Side-chain replacements in a nanobody against an EsaB/YukD family protein

The target was an EsaB/YukD family protein from unclassified Bacillota, possibly a single domain of it.

Target sequence: MNSEKILIEINVAGVNRSFDCIVPRTLPARLLCRGFLELVEQSMGIPFGSYRQALLMSERTGRILSPEQTLDDADIDSGDTLYLV

Starting nanobody, numbered sequentially rather than by an antibody scheme: QVQLQESGGGLVQAGGSLRLSCAASGTIDSTNAMGWYRQAPGKEREFVAAITSSGTTLYADSVKGRFTISRDNAKNTVYLQMNSLKPEDTAVYYCAVFIPLNGFFLFEKYWGQGTQVTVSS

Predicted starting complex, target first:
């Protein structure tokens, strides 16, 4: 399957909250992290100081995505969950 | 406020077909993505399929080729055609609507009550 977008879930481990994201397959992990943190902090007023250097980890594989990996590079597809660690 | 009404579940033999429907009403329209999730006993809820307002479809690998999601924008209704059903497809199927948040197209989900699908071997 080669859809340009995928539907994933991001779980913010520290607060046990989950959010759904429809994002391009070619989105680098660093941009996903940055955009996600900005939105959640603005919307919920949660201080994310401890997440300043946050990384994404695949639930399915247990591997941490490097900042420059795209979701395709990391073999992430619709239905996958990522943890913000 | 959103109301979701699922229908079409039931008991079916392996290899059979079912068509699920979900009508949405309230503060939602054809610009919201909609989809289906399922939860089998003793398992976590899992994604099945979604369809965007533009008609883009997304599927979990486990159902590709067997399930087809579609929507009728005039009725705010999403359908899941399930063919070649297997006992592993037995689950409560939940309709979902995705409510956009600001930013990178992040969403929150709103759930229906679920409809039981049971596939006998």
């Amino acid at each position: 399957m080669n859809s340009e977008k995928i539907l994933i879930e991001i779980n913010v481990a520290g607060v046990n909250r989950s959010f759904d994201c429809i994002v391009p397959r070619t989105l680098p992990a660093r941009l996903l992290c940055r955009g996600f943190l900005e939105l959640v902090e603005q919307s919920m007023g949660i201080p994310f100081g401890s997440y300043r250097q946050a990384l994404l980890m695949s639930e399915r594989t247990g591997r941490i995505l490097s900042p420059e990996q795209t979701l395709d590079d990391a073999d992430i597809d619709s239905g996958d969950t990522l943890y913000l660690v | 406020q959103v109301q979701l009404q699922e229908s079409g579940g039931g008991l079916v033999q392996a290899g059979g077909s079912l068509r699920l429907s979900c009508a949405a009403s309230g503060t939602i329209d054809s610009t919201n993505a909609m989809g289906w999730y399922r939860q089998a006993p003793g398992k976590e809820r899992e994604f099945v399929a979604a369809i965007t307002s533009s008609g883009t479809t997304l599927y979990a690998d486990s159902v590709k080729g067997r399930f087809t999601i579609s929507r009728d924008n005039a009725k705010n209704t999403v359908y899941l055609q399930m063919n070649s059903l297997k006992p592993e497809d037995t689950a409560v199927y939940y309709c979902a609507v995705f409510i956009p948040l600001n930013g990178f197209f992040l969403f929150e989900k709103y759930w229906g009550q679920g409809t039981q699908v049971t596939v006998s071997s």

All structures and binding effects here were predicted by computer, and none was measured in an experiment.

1. The first candidate was F105R+L106M, in the binder's CDR3 loop. Phe105 grazed target Cys21 and Ile22, while Leu106 rested on target Phe36 and Leu39. It scored level with the starting design, which remained the working design. Arg105 formed a backbone hydrogen bond with target Ile22 and touched Val23, and Met106, still hydrophobic, added target Cys21, all without net benefit.

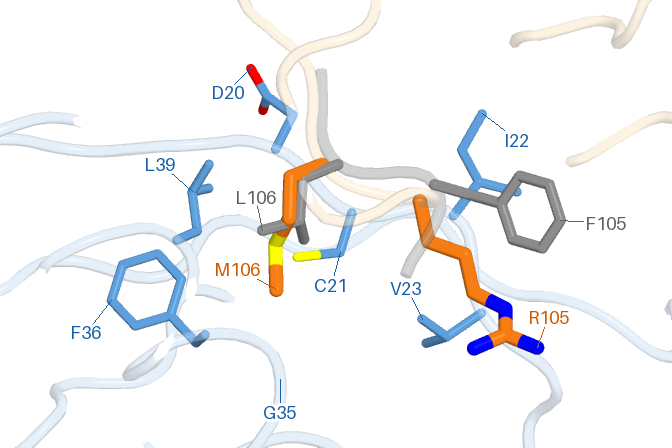
F105R+L106M near target Ile22, Phe36 and Leu39, with old side chains gray, new ones orange and target residues blue. Dashes in these pictures mark polar contacts in a single prediction; the description keeps to bonds found in a majority of the models.

2. Next came L101K+N102A+F107Y, also in CDR3. Leu101 and Asn102 only brushed target Phe19 and Leu39, respectively. Phe107 lay against target Asp20 and Ile22, its backbone hydrogen-bonded to that of Asp20. Predicted binding was essentially unchanged, and the set was dropped. Tyr107 preserved those contacts, while Lys101 and Ala102 found no steady partner.

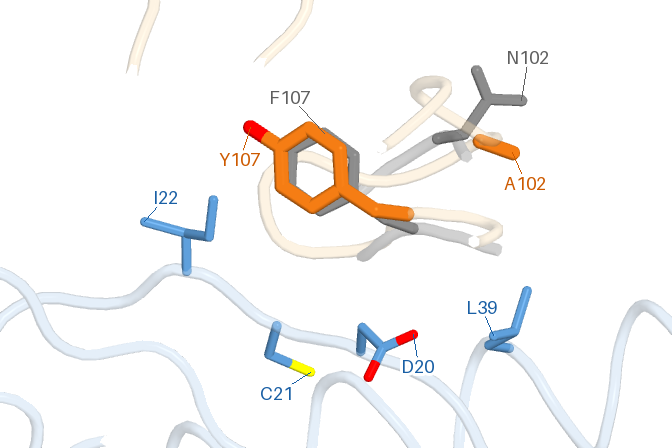
F107Y and N102A beside target Asp20, Ile22 and Leu39.

3. F98N replaced a CDR3 ring that sat on target Leu7 and Asp20. The replacement was computed to be neutral and was not kept. Asn98 gave up the leucine but hydrogen-bonded to the aspartate, perhaps an even trade of hydrophobic for polar contact.

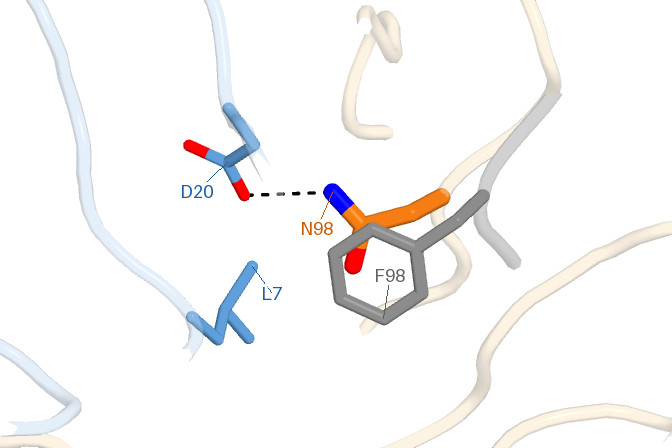
F98N with target Leu7 and Asp20.

4. In CDR2, A50R+L58F changed an alanine that skimmed target Leu7 and a leucine that lay along target Lys5, Ile6 and Leu7. This candidate scored below the working design and was discarded. It could not be placed reliably on the target, so its contacts were unknown. A long, charged arginine may have fitted poorly beside a leucine, but the replacements were not separated here.

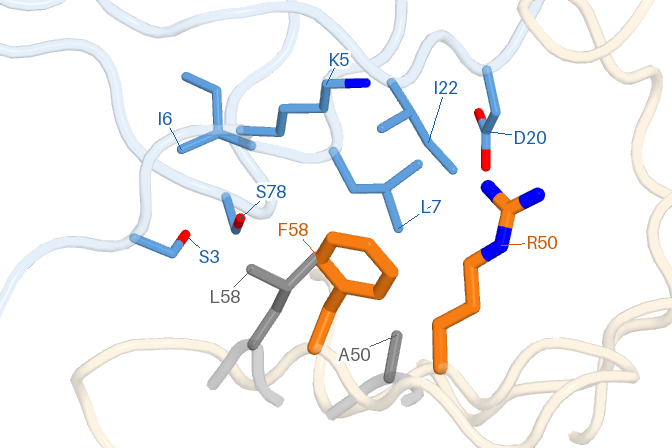
A50R+L58F near target Lys5, Ile6 and Leu7.

5. F107Y alone added a hydroxyl to the ring lying on target Asp20 and Ile22. It was predicted to boost binding and entered the working design. Tyr107 kept its backbone bond and packing with Asp20 but left Ile22 as the binder shifted. Binder Tyr37 gained a hydrogen bond to target Asp20, and binder Asp61 moved away from the like charge of target Asp77, either of which may have helped. The companion replacements in candidate 2 had apparently masked the benefit.

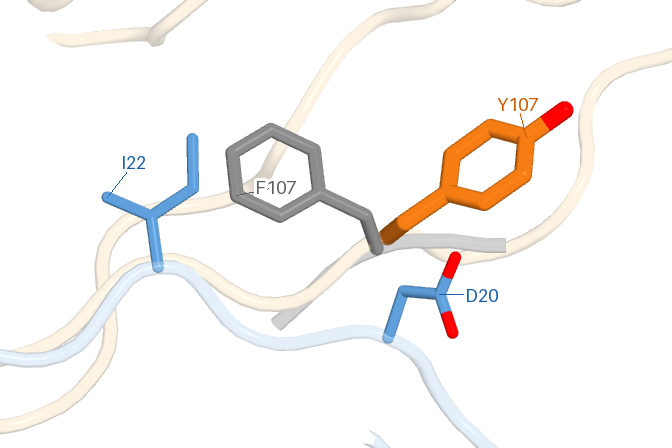
F107Y with target Asp20 and Ile22.

6. L106V shortened a side chain that now touched target Phe19, Phe36 and Leu39. The candidate scored about the same as the working design and was set aside. In a shifted pose, Val106 lay on target Ile22 and bonded to its backbone, while binder Phe105 reached target Val23, Gly35 and Phe36. The loop seemed able to swap one hydrophobic contact for another.

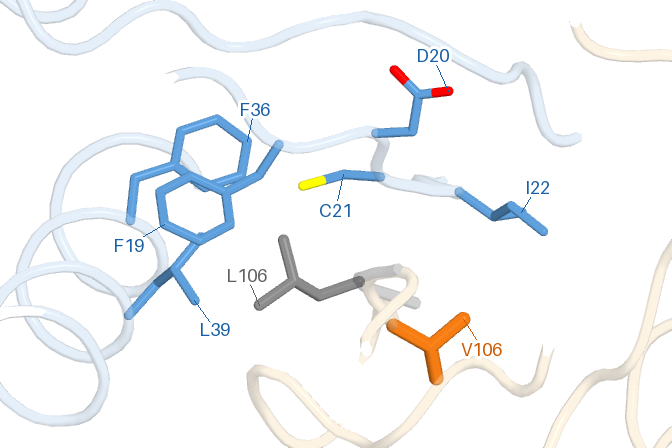
L106V among target Phe19, Ile22, Phe36 and Leu39.

7. N102K+G103T altered the middle of CDR3, where Asn102 hydrogen-bonded to target Glu38 and Gly103 lightly touched target Pro24 and Leu27. The pair was computed to be unfavorable and was dropped. Lys102 merely brushed target Gln42, and Thr103 met target Gly35. The binder also moved, losing its Tyr37 bond and bringing Asp61 back near target Asp77. The lost hydrogen bonds may have contributed.

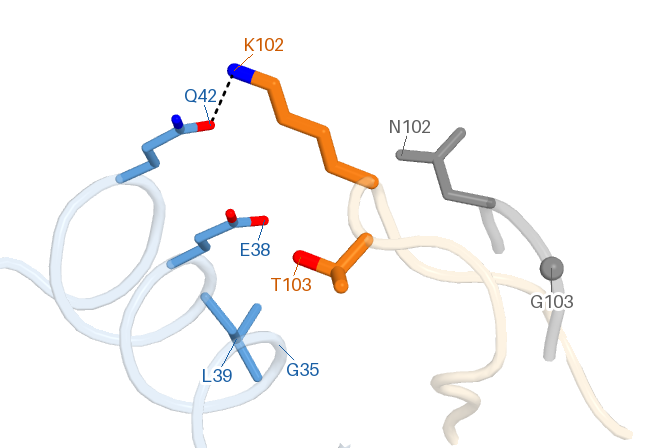
N102K+G103T near target Gly35, Glu38 and Gln42, with the old binder overlaid on the new pose.

8. F105W enlarged a residue that leaned on target Ile22 and shared a backbone hydrogen bond with it. The replacement was predicted to diminish binding and was not retained. Trp105 kept the bond and spread across target Cys21, Val23, Leu32, Gly35, Phe36 and Leu39. Tryptophan suited that hydrophobic patch chemically, so the cost may have lain in the accompanying shift, which again broke the binder's Tyr37 bond and brought its Asp61 toward target Asp77.

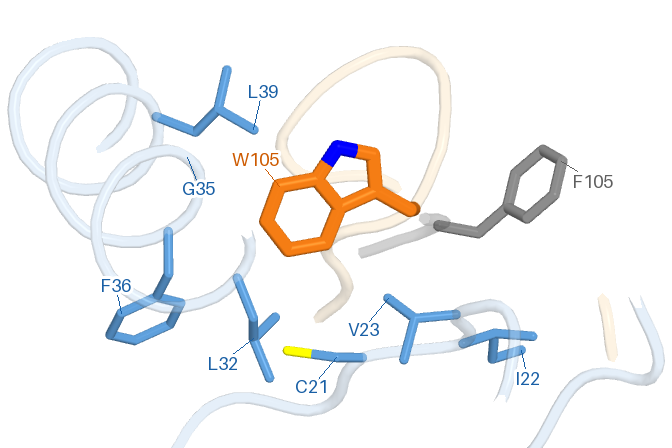
F105W against target Ile22, Leu32, Phe36 and Leu39.

9. G103S+F104M changed the glycine near target Pro24 and Leu27, along with a ring nestled among target Cys21, Val23, Leu27, Leu32, Gly35 and Phe36. It scored below the working design, which stood. Ser103 had no lasting contact, Met104 only skimmed target Gly35 and Glu38, and the binder shifted much as before. Losing the ring's packing probably mattered in this pose, although the serine could have shared the blame.

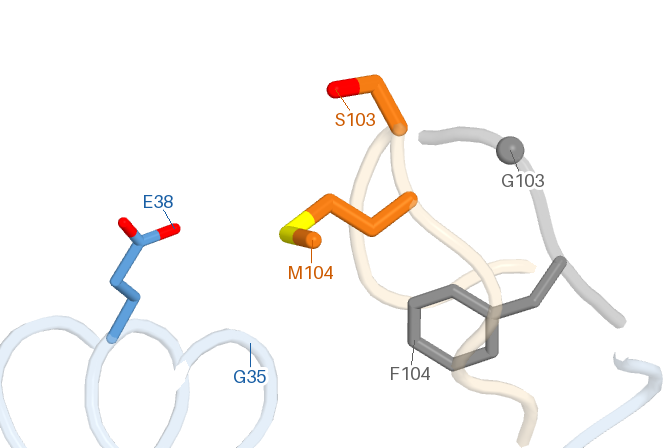
G103S+F104M near target Gly35 and Glu38, with the old binder overlaid on the new pose.

10. L101M exchanged a leucine resting on target Gly35 for a more flexible side chain. This was computed to be unfavorable, and the leucine stayed. Met101 moved to target Phe19, a reasonable hydrophobic partner, so its own contact did not explain the result. Once more the pose changed and the binder's Tyr37 bond disappeared.

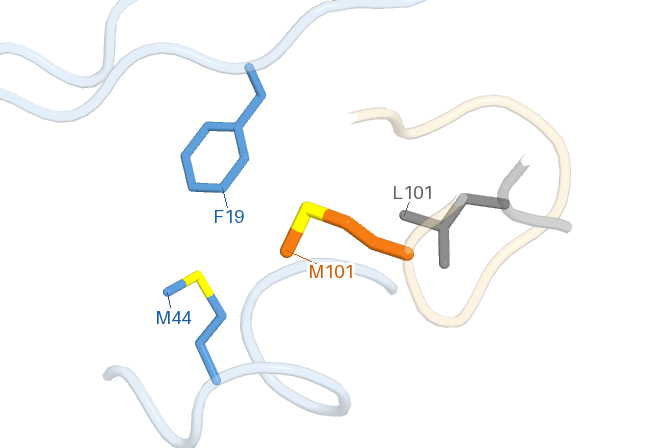
L101M near target Phe19 and Met44, with the old binder overlaid on the new pose.

11. L58F was now tried alone, at a CDR2 leucine touching target Lys5, Ile6, Leu7 and Ile22. The candidate scored above the working design and took its place. Phe58 had the same partners, and its broad ring plausibly covered these strand residues better. This pointed to Arg50 as the trouble in candidate 4, although the background differed.

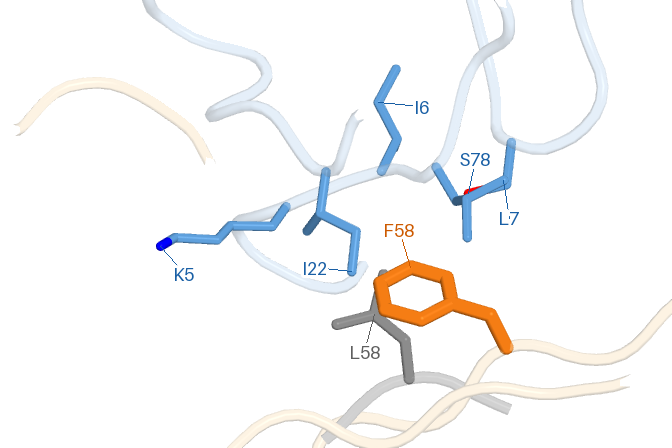
L58F over target Lys5, Ile6, Leu7 and Ile22.

12. L101I+L106H replaced two leucines, the first now on target Leu39 and the second just reaching target Asp20 and Cys21. Together they were predicted to diminish binding and were dropped. As the pose shifted, Ile101 settled on target Phe19, and His106 on target Cys21, Phe36 and Leu39. A polar imidazole may have been poorly suited to that oily surface, though its effect was not isolated.

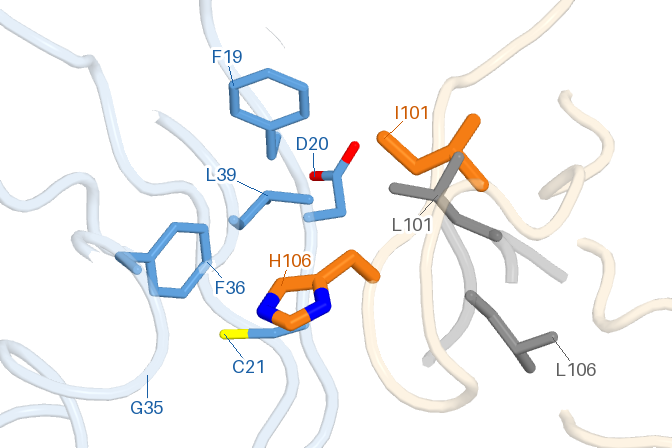
L101I+L106H near target Phe19, Phe36 and Leu39, with the old binder overlaid on the new pose.

13. T56I+F98L+L106V spanned two loops. Thr56 in CDR2 brushed target Ser3, Phe98 lay on target Asp20 and Ile22, and Leu106 grazed target Asp20 and Cys21. The combination was computed to be favorable, and all three were carried forward. Ile56 had no steady partner, Leu98 kept only Asp20, and Val106 nestled against target Phe19, Cys21, Phe36 and Leu39. That hydrophobic fit was attractive, but L106V alone had been neutral earlier, so the credit belonged to the set.

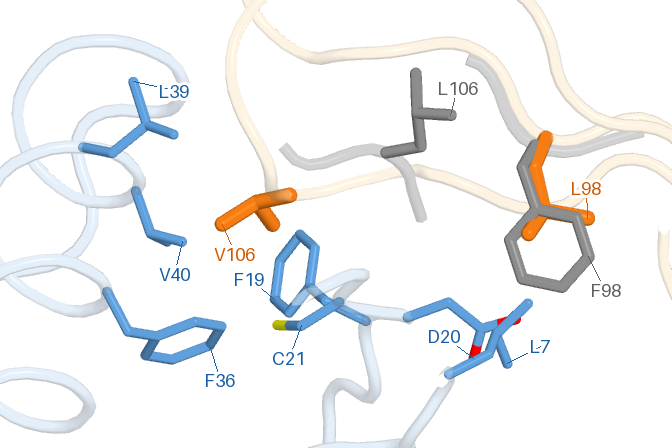
F98L and L106V near target Asp20, Phe36 and Leu39, with the old binder overlaid on the new pose.

14. S54G removed a CDR2 side chain with no lasting target contact. Predicted binding hardly moved, and the serine was kept. Gly54 likewise stayed clear of the target, consistent with a position outside the interface.

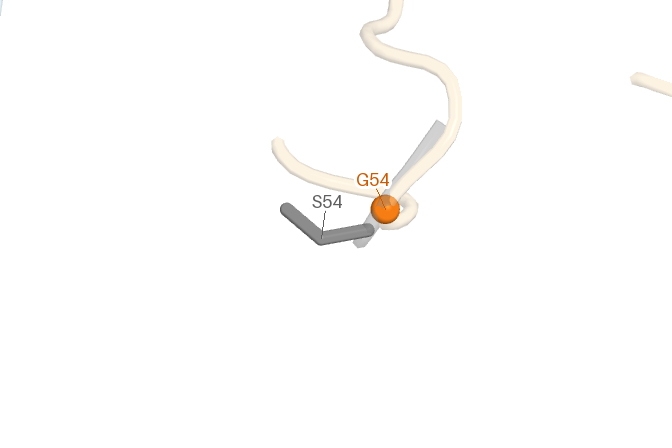
S54G, with no target residue close enough to be drawn.

15. N102R+F104G changed an asparagine that skimmed target Leu39 and Ser43, and a phenylalanine whose packing had dwindled to target Leu39. The pair was predicted to boost binding and joined the working design. Arg102 only brushed the same residues, and Gly104 scarcely reached Leu39, so the contacts did not account for the gain. Glycine may have let the loop bend more comfortably, now that the ring had little to do.

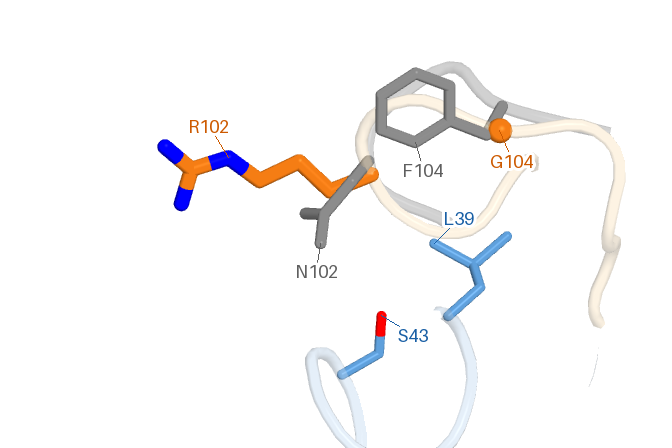
N102R+F104G beside target Leu39 and Ser43.

16. F58Y+L98F+Y107R touched three established contacts: Phe58 on target Lys5, Ile6, Leu7 and Ile22, Leu98 on target Asp20, and Tyr107 on target Asp20 and Ile22. The candidate scored far below the working design and was discarded. Tyr58 lost Lys5 and Ile22, Phe98 added Leu7, and Arg107 kept the tyrosine's contacts, including the backbone bond. The binder also lost its Tyr37 bond and Val106's contact with target Cys21. Poorer packing at 58 or losing the ring at 107 could have contributed.

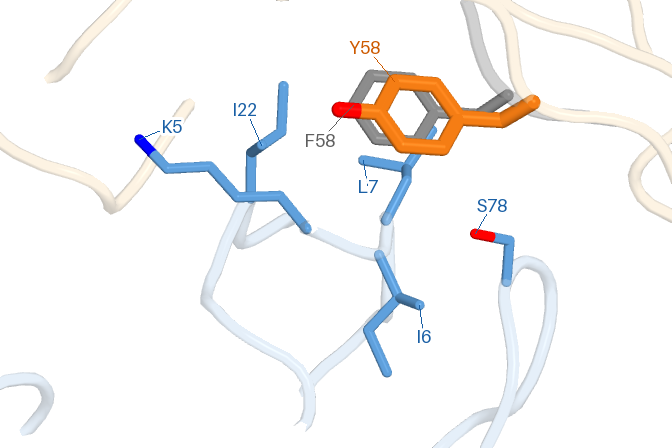
F58Y with target Lys5, Ile6, Leu7 and Ile22.

17. L98Y+L101N replaced leucines lying, respectively, on target Asp20 and on target Phe19 and Ser43. The pair was computed to be strongly unfavorable and was not kept. Tyr98 added target Leu7, but Asn101 left Phe19 and barely reached Ser43. Binder Tyr37 and Phe105 lost their hydrogen bonds, and binder Glu108 came off target Phe19. Removing a hydrophobic support may have loosened the loop, though the bulkier Tyr98 could also have disturbed it.

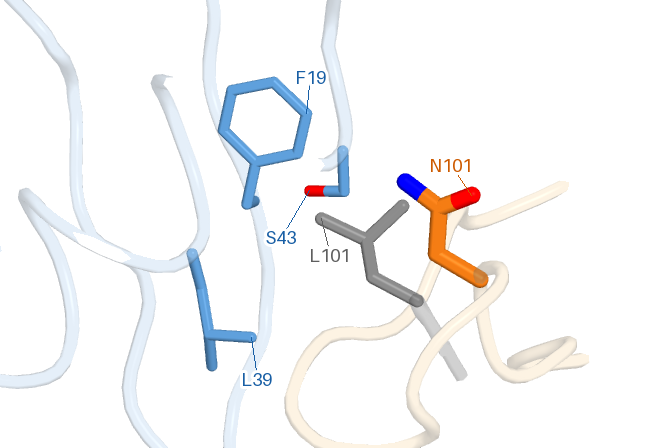
L101N near target Phe19, Leu39 and Ser43.

18. I56Q put a polar side chain at a CDR2 position that had no steady partner. It scored on a par with the working design, which was retained. Gln56 just reached target Lys5, apparently too lightly to matter.

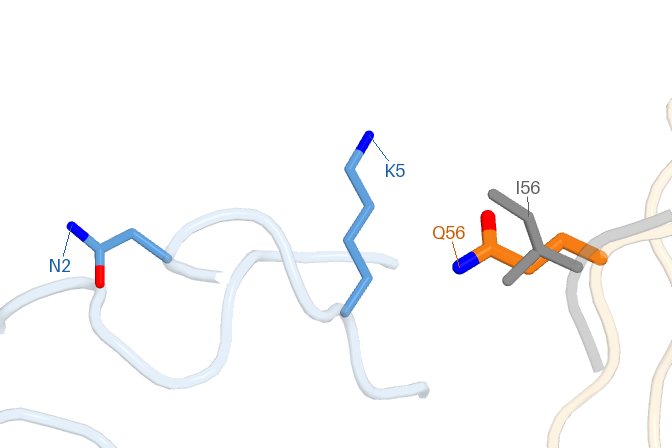
I56Q near target Asn2 and Lys5.

19. G103P+K109R changed a CDR3 glycine clear of the target and a lysine that formed salt bridges with target Glu9 and Asp20. The pair was predicted to boost binding and was adopted. Arg109 kept both bridges, Pro103 stayed out of contact, and binder Leu98 gained target Leu7. Proline may have stiffened the loop, or arginine's broad charged group may have suited the acids better. The binder's Tyr37 bond was lost, so it was evidently not essential.

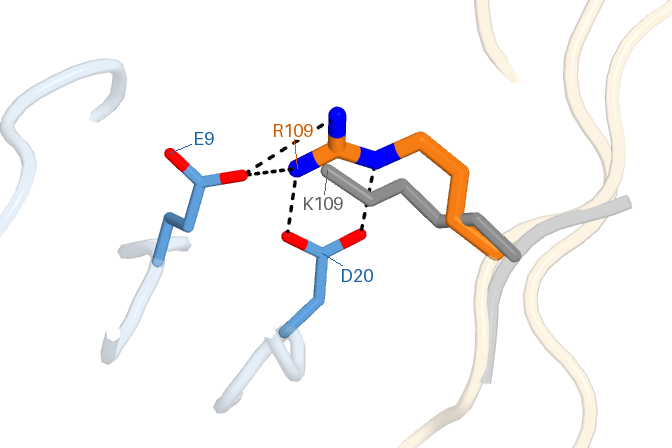
K109R with target Glu9 and Asp20.

That candidate was the best overall, scoring far above the start with a confidently predicted interface. It carried T56I+L58F+F98L+N102R+G103P+F104G+L106V+F107Y+K109R.

Final sequence: QVQLQESGGGLVQAGGSLRLSCAASGTIDSTNAMGWYRQAPGKEREFVAAITSSGITFYADSVKGRFTISRDNAKNTVYLQMNSLKPEDTAVYYCAVLIPLRPGFVYERYWGQGTQVTVSS

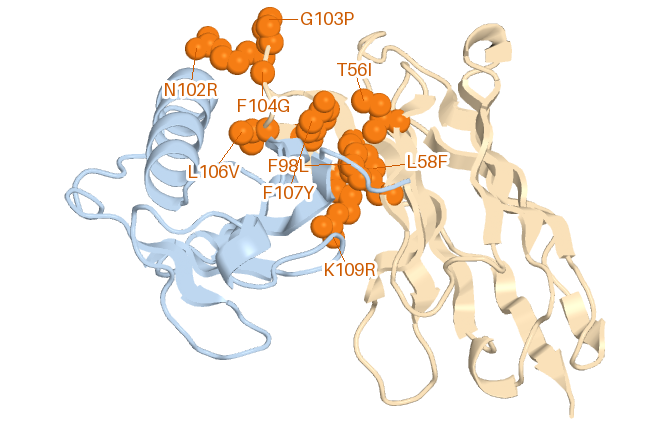
The final complex, with the target pale blue, the binder pale orange and side chains differing from the start as orange spheres.

What did this target want? The predictions favored a CDR3 that paired with its strand, through backbone hydrogen bonds from binder Phe105 to target Ile22 and from binder Tyr107 to target Asp20. They also favored hydrophobic cover, supplied by binder Leu101, Phe105 and Val106, for the surface around target Phe19, Phe36 and Leu39. Binder Phe58, Phe47 and Leu98 covered a second patch around target Leu7. Complementary charges completed the interface, with binder Arg109 facing target Glu9 and Asp20, and binder Glu108 facing target Arg17.

The clearest single preferences were for phenylalanine over leucine at binder position 58 and tyrosine over phenylalanine at 107, while 54 and 56 appeared tolerant. The predictions argued against methionine at 101 and tryptophan at 105. Less certainly, because they came with other replacements, they discouraged arginine at 50 or 107, tyrosine at 58 or 98, asparagine at 101 and histidine at 106. Above all, they favored side chains that suited the loop's current pose over those that merely touched more of the target.